The target is a metallophosphoesterase from Bacteroidota, possibly a single domain of it: MLMAFIDTNPMIPEFYKNSEYGPHVAGQQPERQLDWLDKLLANSDARWKIVVGHHPVYTAGPRTENYDTLAVRKALQPVLEKHKVDVYLSGHEHSMQHLKNSHEHFHQFISGAGSEVTPVRQNLTYNRFVAAEYGFMYFAVNARQLRCSIVDHEGKTTYSTVVSK

The starting binder is a nanobody (VHH): QVQLVESGGGLVQAGGSLRLSCAASGYTSSIFAIGWFRQAPGKEREGVAAMLFGIGIILYADSVKGRFTISRDKGKNTVYLQMDSLKPEDTATYYCAARLRGYISAEFDQWGQGTQVTVSS

Folding the sequences together gives this model.
Amino acid sequence: MLMAFIDTNPMIPEFYKNSEYGPHVAGQQPERQLDWLDKLLANSDARWKIVVGHHPVYTAGPRTENYDTLAVRKALQPVLEKHKVDVYLSGHEHSMQHLKNSHEHFHQFISGAGSEVTPVRQNLTYNRFVAAEYGFMYFAVNARQLRCSIVDHEGKTTYSTVVSK
Amino acid sequence: QVQLVESGGGLVQAGGSLRLSCAASGYTSSIFAIGWFRQAPGKEREGVAAMLFGIGIILYADSVKGRFTISRDKGKNTVYLQMDSLKPEDTATYYCAARLRGYISAEFDQWGQGTQVTVSS
Repeated sequence: MLMAFIDTNPMIPEFYKNSEYGPHVAGQQPERQLDWLDKLLANSDARWKIVVGHHPVYTAGPRTENYDTLAVRKALQPVLEKHKVDVYLSGHEHSMQHLKNSHEHFHQFISGAGSEVTPVRQNLTYNRFVAAEYGFMYFAVNARQLRCSIVDHEGKTTYSTVVSK
Repeated sequence: QVQLVESGGGLVQAGGSLRLSCAASGYTSSIFAIGWFRQAPGKEREGVAAMLFGIGIILYADSVKGRFTISRDKGKNTVYLQMDSLKPEDTATYYCAARLRGYISAEFDQWGQGTQVTVSS
């Protein structure tokens, strides 16, 4: 299993407004990270490829069409899909979500175990499970299956799913 | 800087239990994840369990799920690996490792020295 940790902040142009290093430095930094990720994924024969970042690529939360979500989607989604990344893990939203577009390979899981819960939109086509709740996500992985259990603050499993190969 | 020290390894009979500890010191607020890894002789190092603090995610290798439990001290400086129902195939050197915020890598940034676990039949 390959697990790559990335920094999604440089992929968001609005974060550069007051930097003394300006767009030139920031532009190079996002391109370097995406090139690194592209090469890492291309050179890996790992059975499972997982990428971890802060900002979601898709969300049913309040940020469904926010500038940060759209910027990260534009930058990151092509690399994830090109290499058939299996799972993208993120936070940022304050809810528990499993998202999957039928035409894309990767699954997205959002774990928003924060102090405040925000609403979720129930009618999005990529929703597999969305809940405005606290909790944890547990993953169990073998060569053929990646199993996810979403567990609330009382220890009750509220959702389970299996990603098969 | 972060330093990691493992403890709790030893010799145990099959079906027995051990509790490994990973004590972190230094700039521990920078830790985003702690993972446990193991390496048996002649084998590649493999991930056993991980806890991603920033997003509330726990991962296990399926071979240890239900037998091994990763947990964290509320003081937040120690992560444990409780190992129950041990089998001879669990015999390995066990390492804890930390992933620090702001670092871009597929590899963990800081590693402990390792602790030996030997399970006799």

Numbering is sequential along each chain, not by an antibody scheme. Nothing here has been tested in a lab; all structures and effects on binding are computed.

The site is largely a hydrophobic face of β-strands. The binder's CDR2 and the framework after it pair, backbone to backbone, with target Met137, Phe139 and Val141. Side chains from all three CDRs gather around target Phe5, and CDR3 reaches a target helix bearing Trp36 and Leu40. Each variant is made from the running best, initially the starting design, and compared with it.

I need a binder at least as good as the running best. Does the variant with G56S, I58V and S105D clear that bar?

No, it is predicted to fall short. Binder Ser56 adds contacts with target Ser111 and Phe136, but the shorter Val58 loses target Tyr138. Binder Asp105 trades a backbone hydrogen bond with target Phe5 for a hydrogen bond to Trp36, while its neighbours let go of target Gln33 and Leu40. The losses may outweigh the gains.

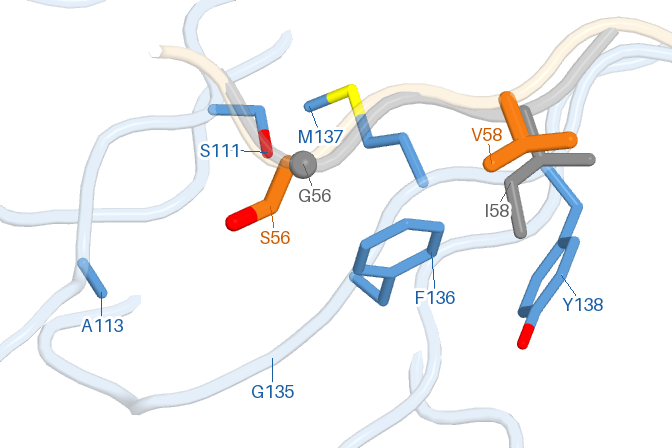
G56S and I58V near target Ser111, Phe136 and Tyr138, with old side chains gray, new ones orange and target residues blue. Here and below, any dashes link polar atoms that lie close in one sampled model; only those that persist from model to model count as bonds in the text.

Do I58V, L59R and I104L weaken binding?

Yes, severely, by prediction, and the binder has no reliable placement. Binder Leu59 normally rests on target Met3 and Phe139. Burying a charged arginine there is a plausible cause, though the other edits may contribute.

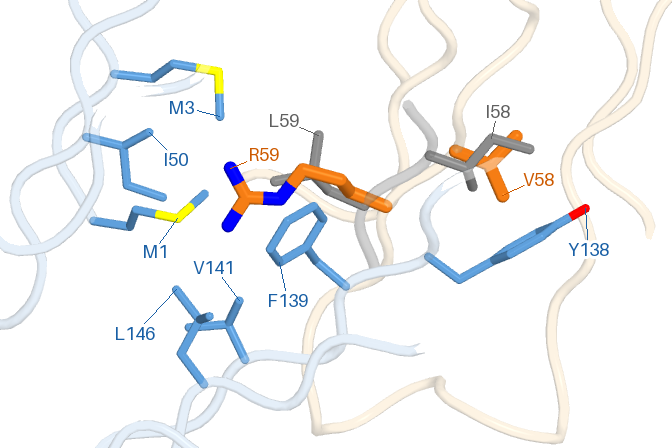
L59R and I58V, overlaid on the earlier pose, near target Met3, Tyr138 and Phe139.

What's the effect of L52M, I55L and L59G on binding?

Negative, and strongly so in the prediction, which leaves no trustworthy contacts to inspect. The first two edits stay hydrophobic, whereas glycine removes the side chain covering target Met3 and Phe139. Suspicion again falls on binder position 59.

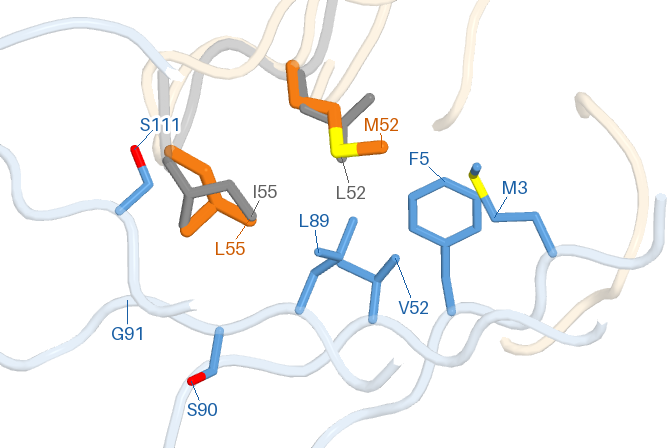
I55L and L52M near target Phe5, Val52 and Ser90.

Does the variant with G56Q, I104Q and S105I measure up to the running best?

Yes, it is predicted to roughly match it. Binder Gln56 adds backbone bonding to target Ser111 and lies against Gly114 and Phe136. Binder Gln104 only grazes the target, while Ile105 exchanges its backbone bond to target Phe5 for packing against Ile6, Gln33 and Leu37. Gains and losses may cancel, and the edits are not kept.

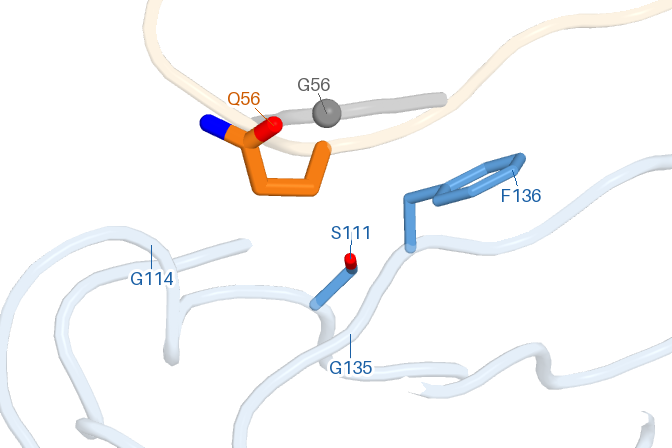
G56Q beside target Ser111, Gly114 and Phe136.

Do L52F and S105M weaken binding?

Yes, predicted binding drops sharply. Binder Phe52 keeps target Phe5 but touches Met3 instead of Val52, and binder Met105 loses the backbone bond to target Phe5. Binder Ile57 also leaves target Met137. The aromatic ring may be too bulky here, but neither edit is tested alone.

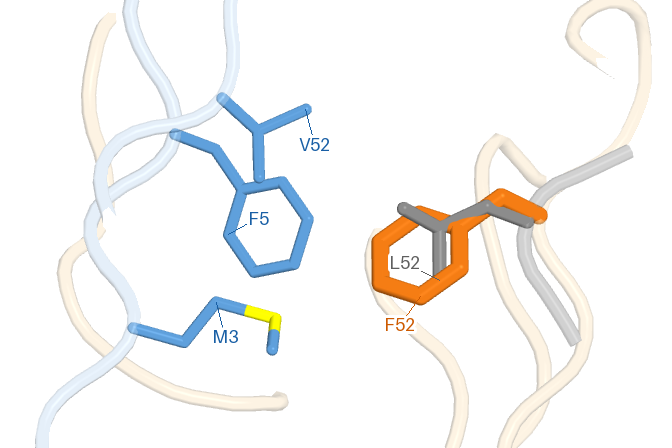
L52F among target Met3, Phe5 and Val52.

How do I57L and A106P affect binding?

Negatively, with a large predicted loss and no dependable pose. In the running best, binder Ile57 nestles among target Leu89, Ser111, Met137 and Phe139, and binder Ala106 touches target Leu40. Leucine's different branching or proline's constrained backbone could spoil the fit.

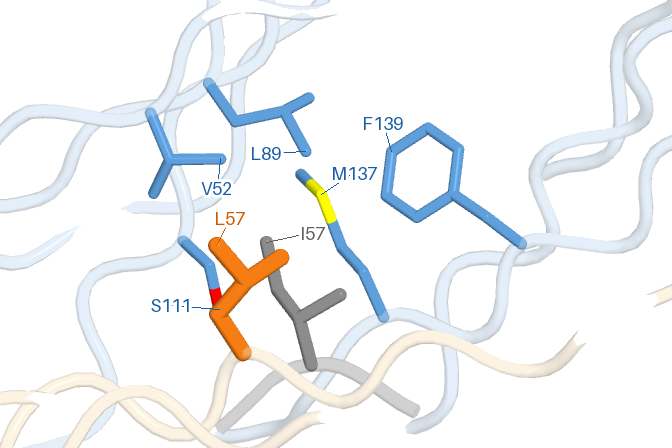
I57L among target Leu89, Met137 and Phe139.

Is the variant with L52I, I57M and R99Y at least as good as the running best?

Yes, it is modelled as about equal, though it is not adopted. Binder Ile52 and Tyr99 keep the old contacts, and the longer Met57 also reaches target Phe109 and Ile110. Touching more of the target brings no clear benefit here.

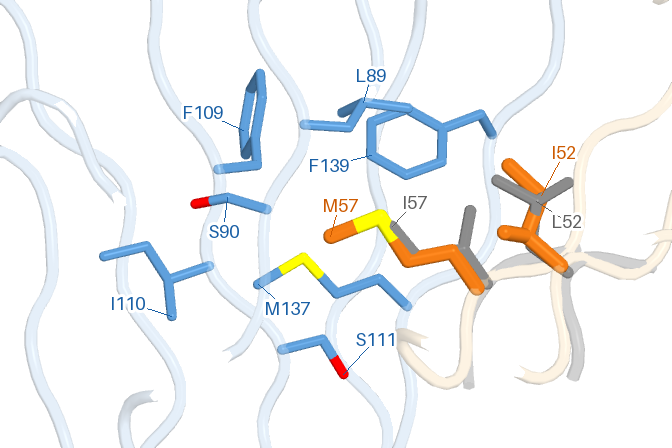
I57M and L52I with target Leu89, Phe109, Ile110 and Phe139.

Do F32L, G56F and L59E weaken binding?

Yes, greatly, in a prediction that settles on no convincing complex. The edits remove an aromatic ring from beside target Phe5, add bulk at binder position 56 and put a charge where binder Leu59 meets target Met3 and Phe139. Any of these could hurt.

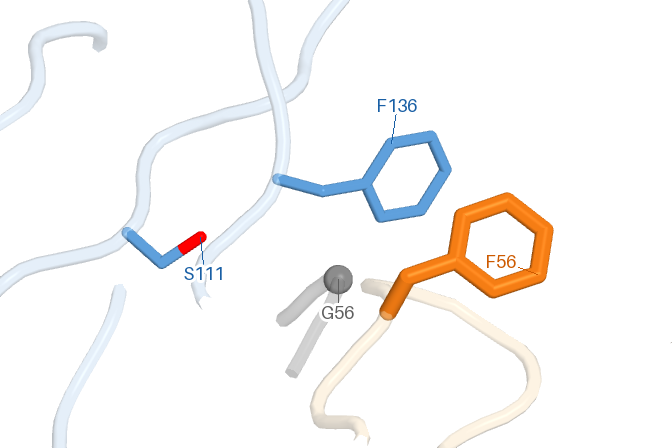
G56F, overlaid on the earlier pose, beside target Ser111 and Phe136.

What's the effect of R99I and A106I?

Negative, as computed. Binder Ile99 still touches target Phe5, and binder Ile106 adds target Leu2, Ala4 and Trp36 to its contact with Leu40. These contacts do not explain the decline.

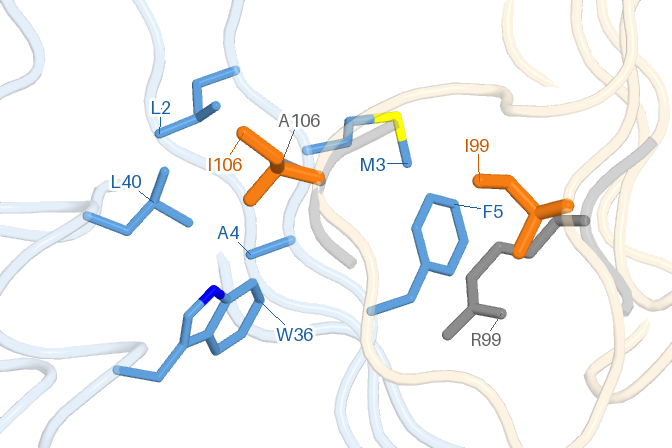
A106I and R99I near target Leu2, Phe5, Trp36 and Leu40.

Does the variant with I58T, R99I and A106S reach the bar set by the running best?

Yes, it is predicted to draw about level, without replacing it. Binder Thr58 loses target Tyr138 but keeps the strand pairing, and binder Ser106 stays against target Leu40. Since R99I is shared with the previous variant, the contrast hints that binder position 106 prefers a small residue.

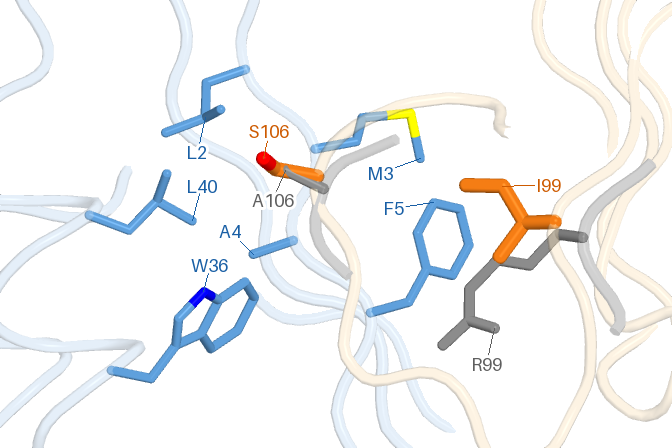
A106S and R99I near target Phe5, Trp36 and Leu40.

Do G56Q and R99P weaken binding?

No, they are predicted to strengthen it, and this variant becomes the running best. Binder Gln56 keeps its backbone bond with target Met137 and adds Ser111, Gly114 and Phe136 as partners. Binder Pro99 stays on target Phe5, now joined by binder Phe108. Binder Glu107 gains target Leu2, while binder Phe32 loses target Val52. Glutamine may cover surface that glycine cannot, and proline may shape CDR3, but their contributions cannot be separated.

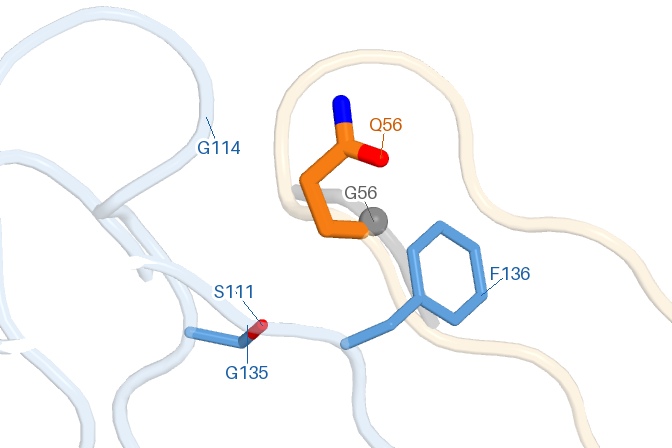
G56Q with target Ser111, Gly114, Gly135 and Phe136.

What is the effect of I55A and S105K?

Negative, by prediction. Binder Ala55 keeps its hydrogen bond to target Ser111 but lacks isoleucine's reach to Ser90 and Gly91. Binder Lys105 leans on target Trp36, while contacts elsewhere with target Met137 and Leu2 lapse. Lost packing is a plausible cause.

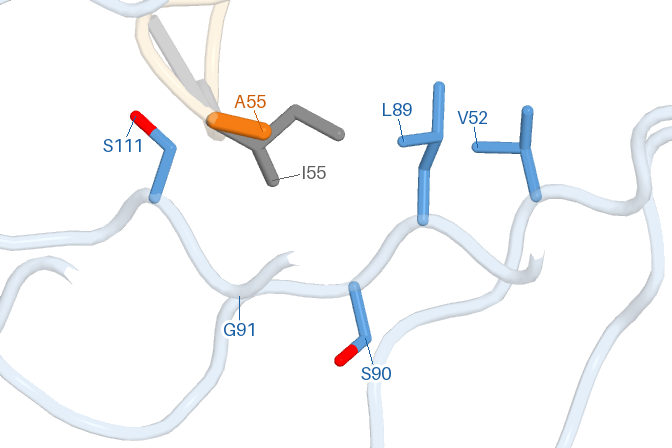
I55A near target Ser90, Gly91 and Ser111.

I need to at least match the running best. Does the variant with F32Y and I58L manage that?

No, its computed binding falls short. Binder Tyr32 still meets target Phe5. Binder Leu58 keeps the backbone pairing but loses target Phe136 and Tyr138, suggesting that a β-branched side chain sits better against these rings.

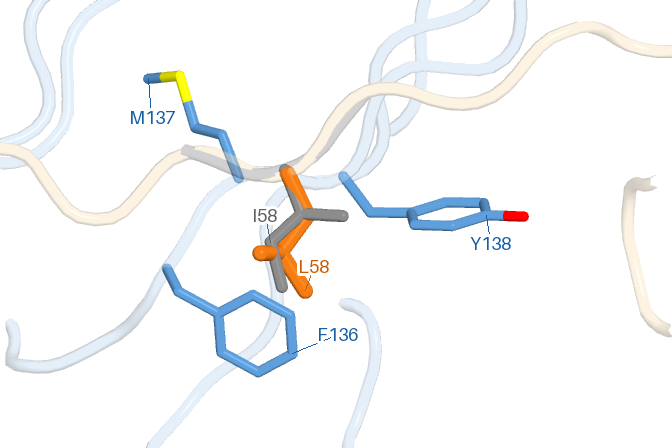
I58L beside target Phe136, Met137 and Tyr138.

Do L52P, L59M and Y103R weaken binding?

No, modelled binding strengthens, and all three edits enter the running best. Binder Met59 keeps target Met3 and Phe139 and extends to Ile50, as a flexible hydrophobic chain can. Binder Pro52 retains target Phe5 but not Val52, and binder Arg103 gives up tyrosine's contacts with target His24 and Gln28. Methionine is a tempting explanation, but no variant isolates it.

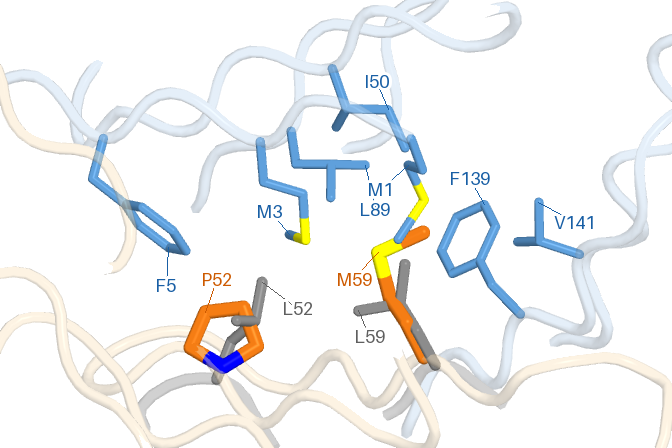
L59M and L52P near target Met3, Phe5, Ile50 and Phe139.

What's the verdict on P99W and S105Y?

Negative, in the prediction. The new rings touch the same target residues as before, Phe5 and Trp36 respectively, but binder Ala106 loses the backbone bond it has to target Phe5 in the running best. Added bulk or the loss of proline may shift CDR3.

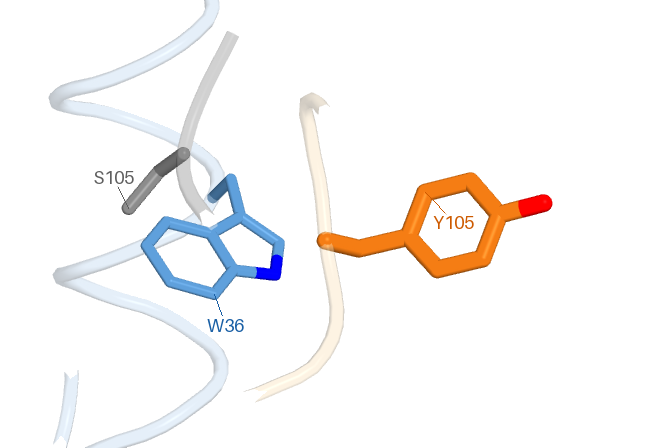
S105Y beside target Trp36, with the old binder overlaid on the new pose.

Does the variant with I57V, I58V and I104V keep up with the running best?

Yes, it is expected to bind about as well, though it is not carried forward. Binder Val57 keeps target Phe139 while losing Leu89 and Ser111. Binder Val58 preserves the old contacts, and Val104 moves from target Arg32 to Trp36. Modest trimming seems tolerable when side chains stay hydrophobic and β-branched.

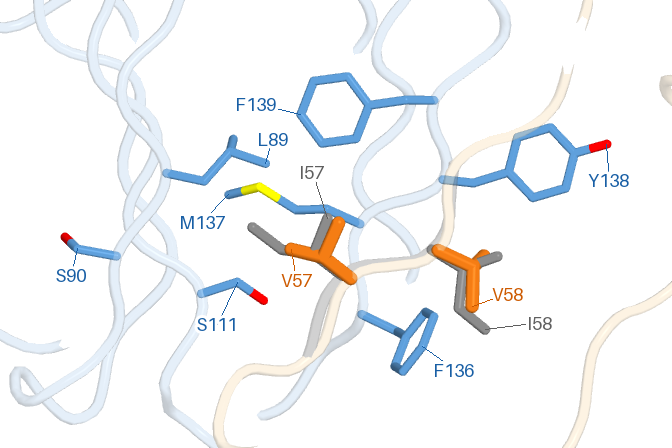
I57V and I58V near target Leu89, Phe136, Tyr138 and Phe139.

Do F32Y and F108L weaken binding?

Yes, they are predicted to. Binder Tyr32 adds a contact with target Asp7, but binder Leu108 loses phenylalanine's hold on target Met3 and Phe5. The backbone bond from binder Ala106 to target Phe5 also disappears.

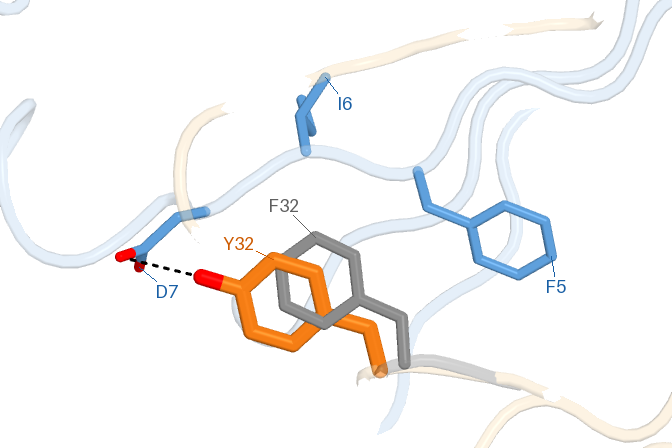
F32Y near target Phe5, Ile6 and Asp7.

What's the effect of S105E and F108L on binding?

Negative, as modelled. Binder Glu105 leaves target Trp36, binder Leu108 finds no lasting contact, and binder Ala106 again loses its backbone bond. Both F108L variants share that loss, so the ring may help hold CDR3 against the target.

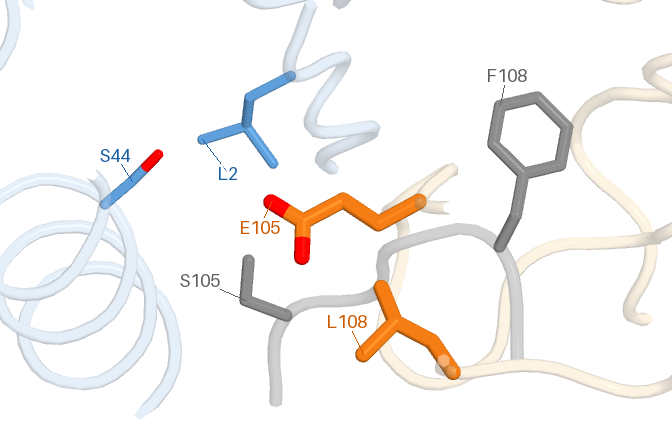
S105E and F108L with target Leu2 and Ser44, the old binder overlaid on the new pose.

The best design overall carries L52P, G56Q, L59M, R99P and Y103R. It is predicted to bind better than the start, with a confidently modelled interface.

Its sequence is: QVQLVESGGGLVQAGGSLRLSCAASGYTSSIFAIGWFRQAPGKEREGVAAMPFGIQIIMYADSVKGRFTISRDKGKNTVYLQMDSLKPEDTATYYCAAPLRGRISAEFDQWGQGTQVTVSS

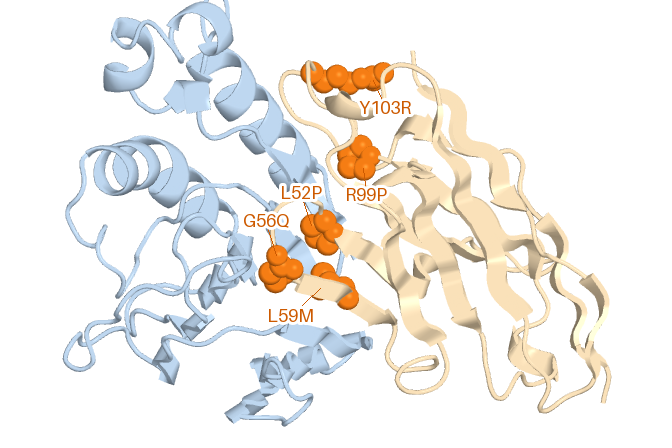
The final complex, with the target pale blue, the binder pale orange and side chains that differ from the start as orange spheres.

So what does this target want from a binder?

The predictions favor a binder strand, from Gln56 to Asp62, paired with target Met137, Phe139 and Val141. In and beside that strand they favor isoleucine at binder position 55, glutamine at 56, β-branched hydrophobic residues at 57 and 58, and methionine or leucine at 59. They also favor enclosing target Phe5 with the binder's aromatic Phe32 and Phe108 and compact Pro52 and Pro99, while small residues at 105 and 106 sit where the CDR3 backbone bonds to it.

What should a designer avoid?

Every variant with a charge or glycine at binder position 59 is predicted to bind far worse. Replacing binder Phe32 or Phe108 always accompanies a predicted loss, and enlarging Ser105 usually does. Extra contacts alone are no assurance of improvement. Because the edits always come in groups, each of these preferences remains an inference.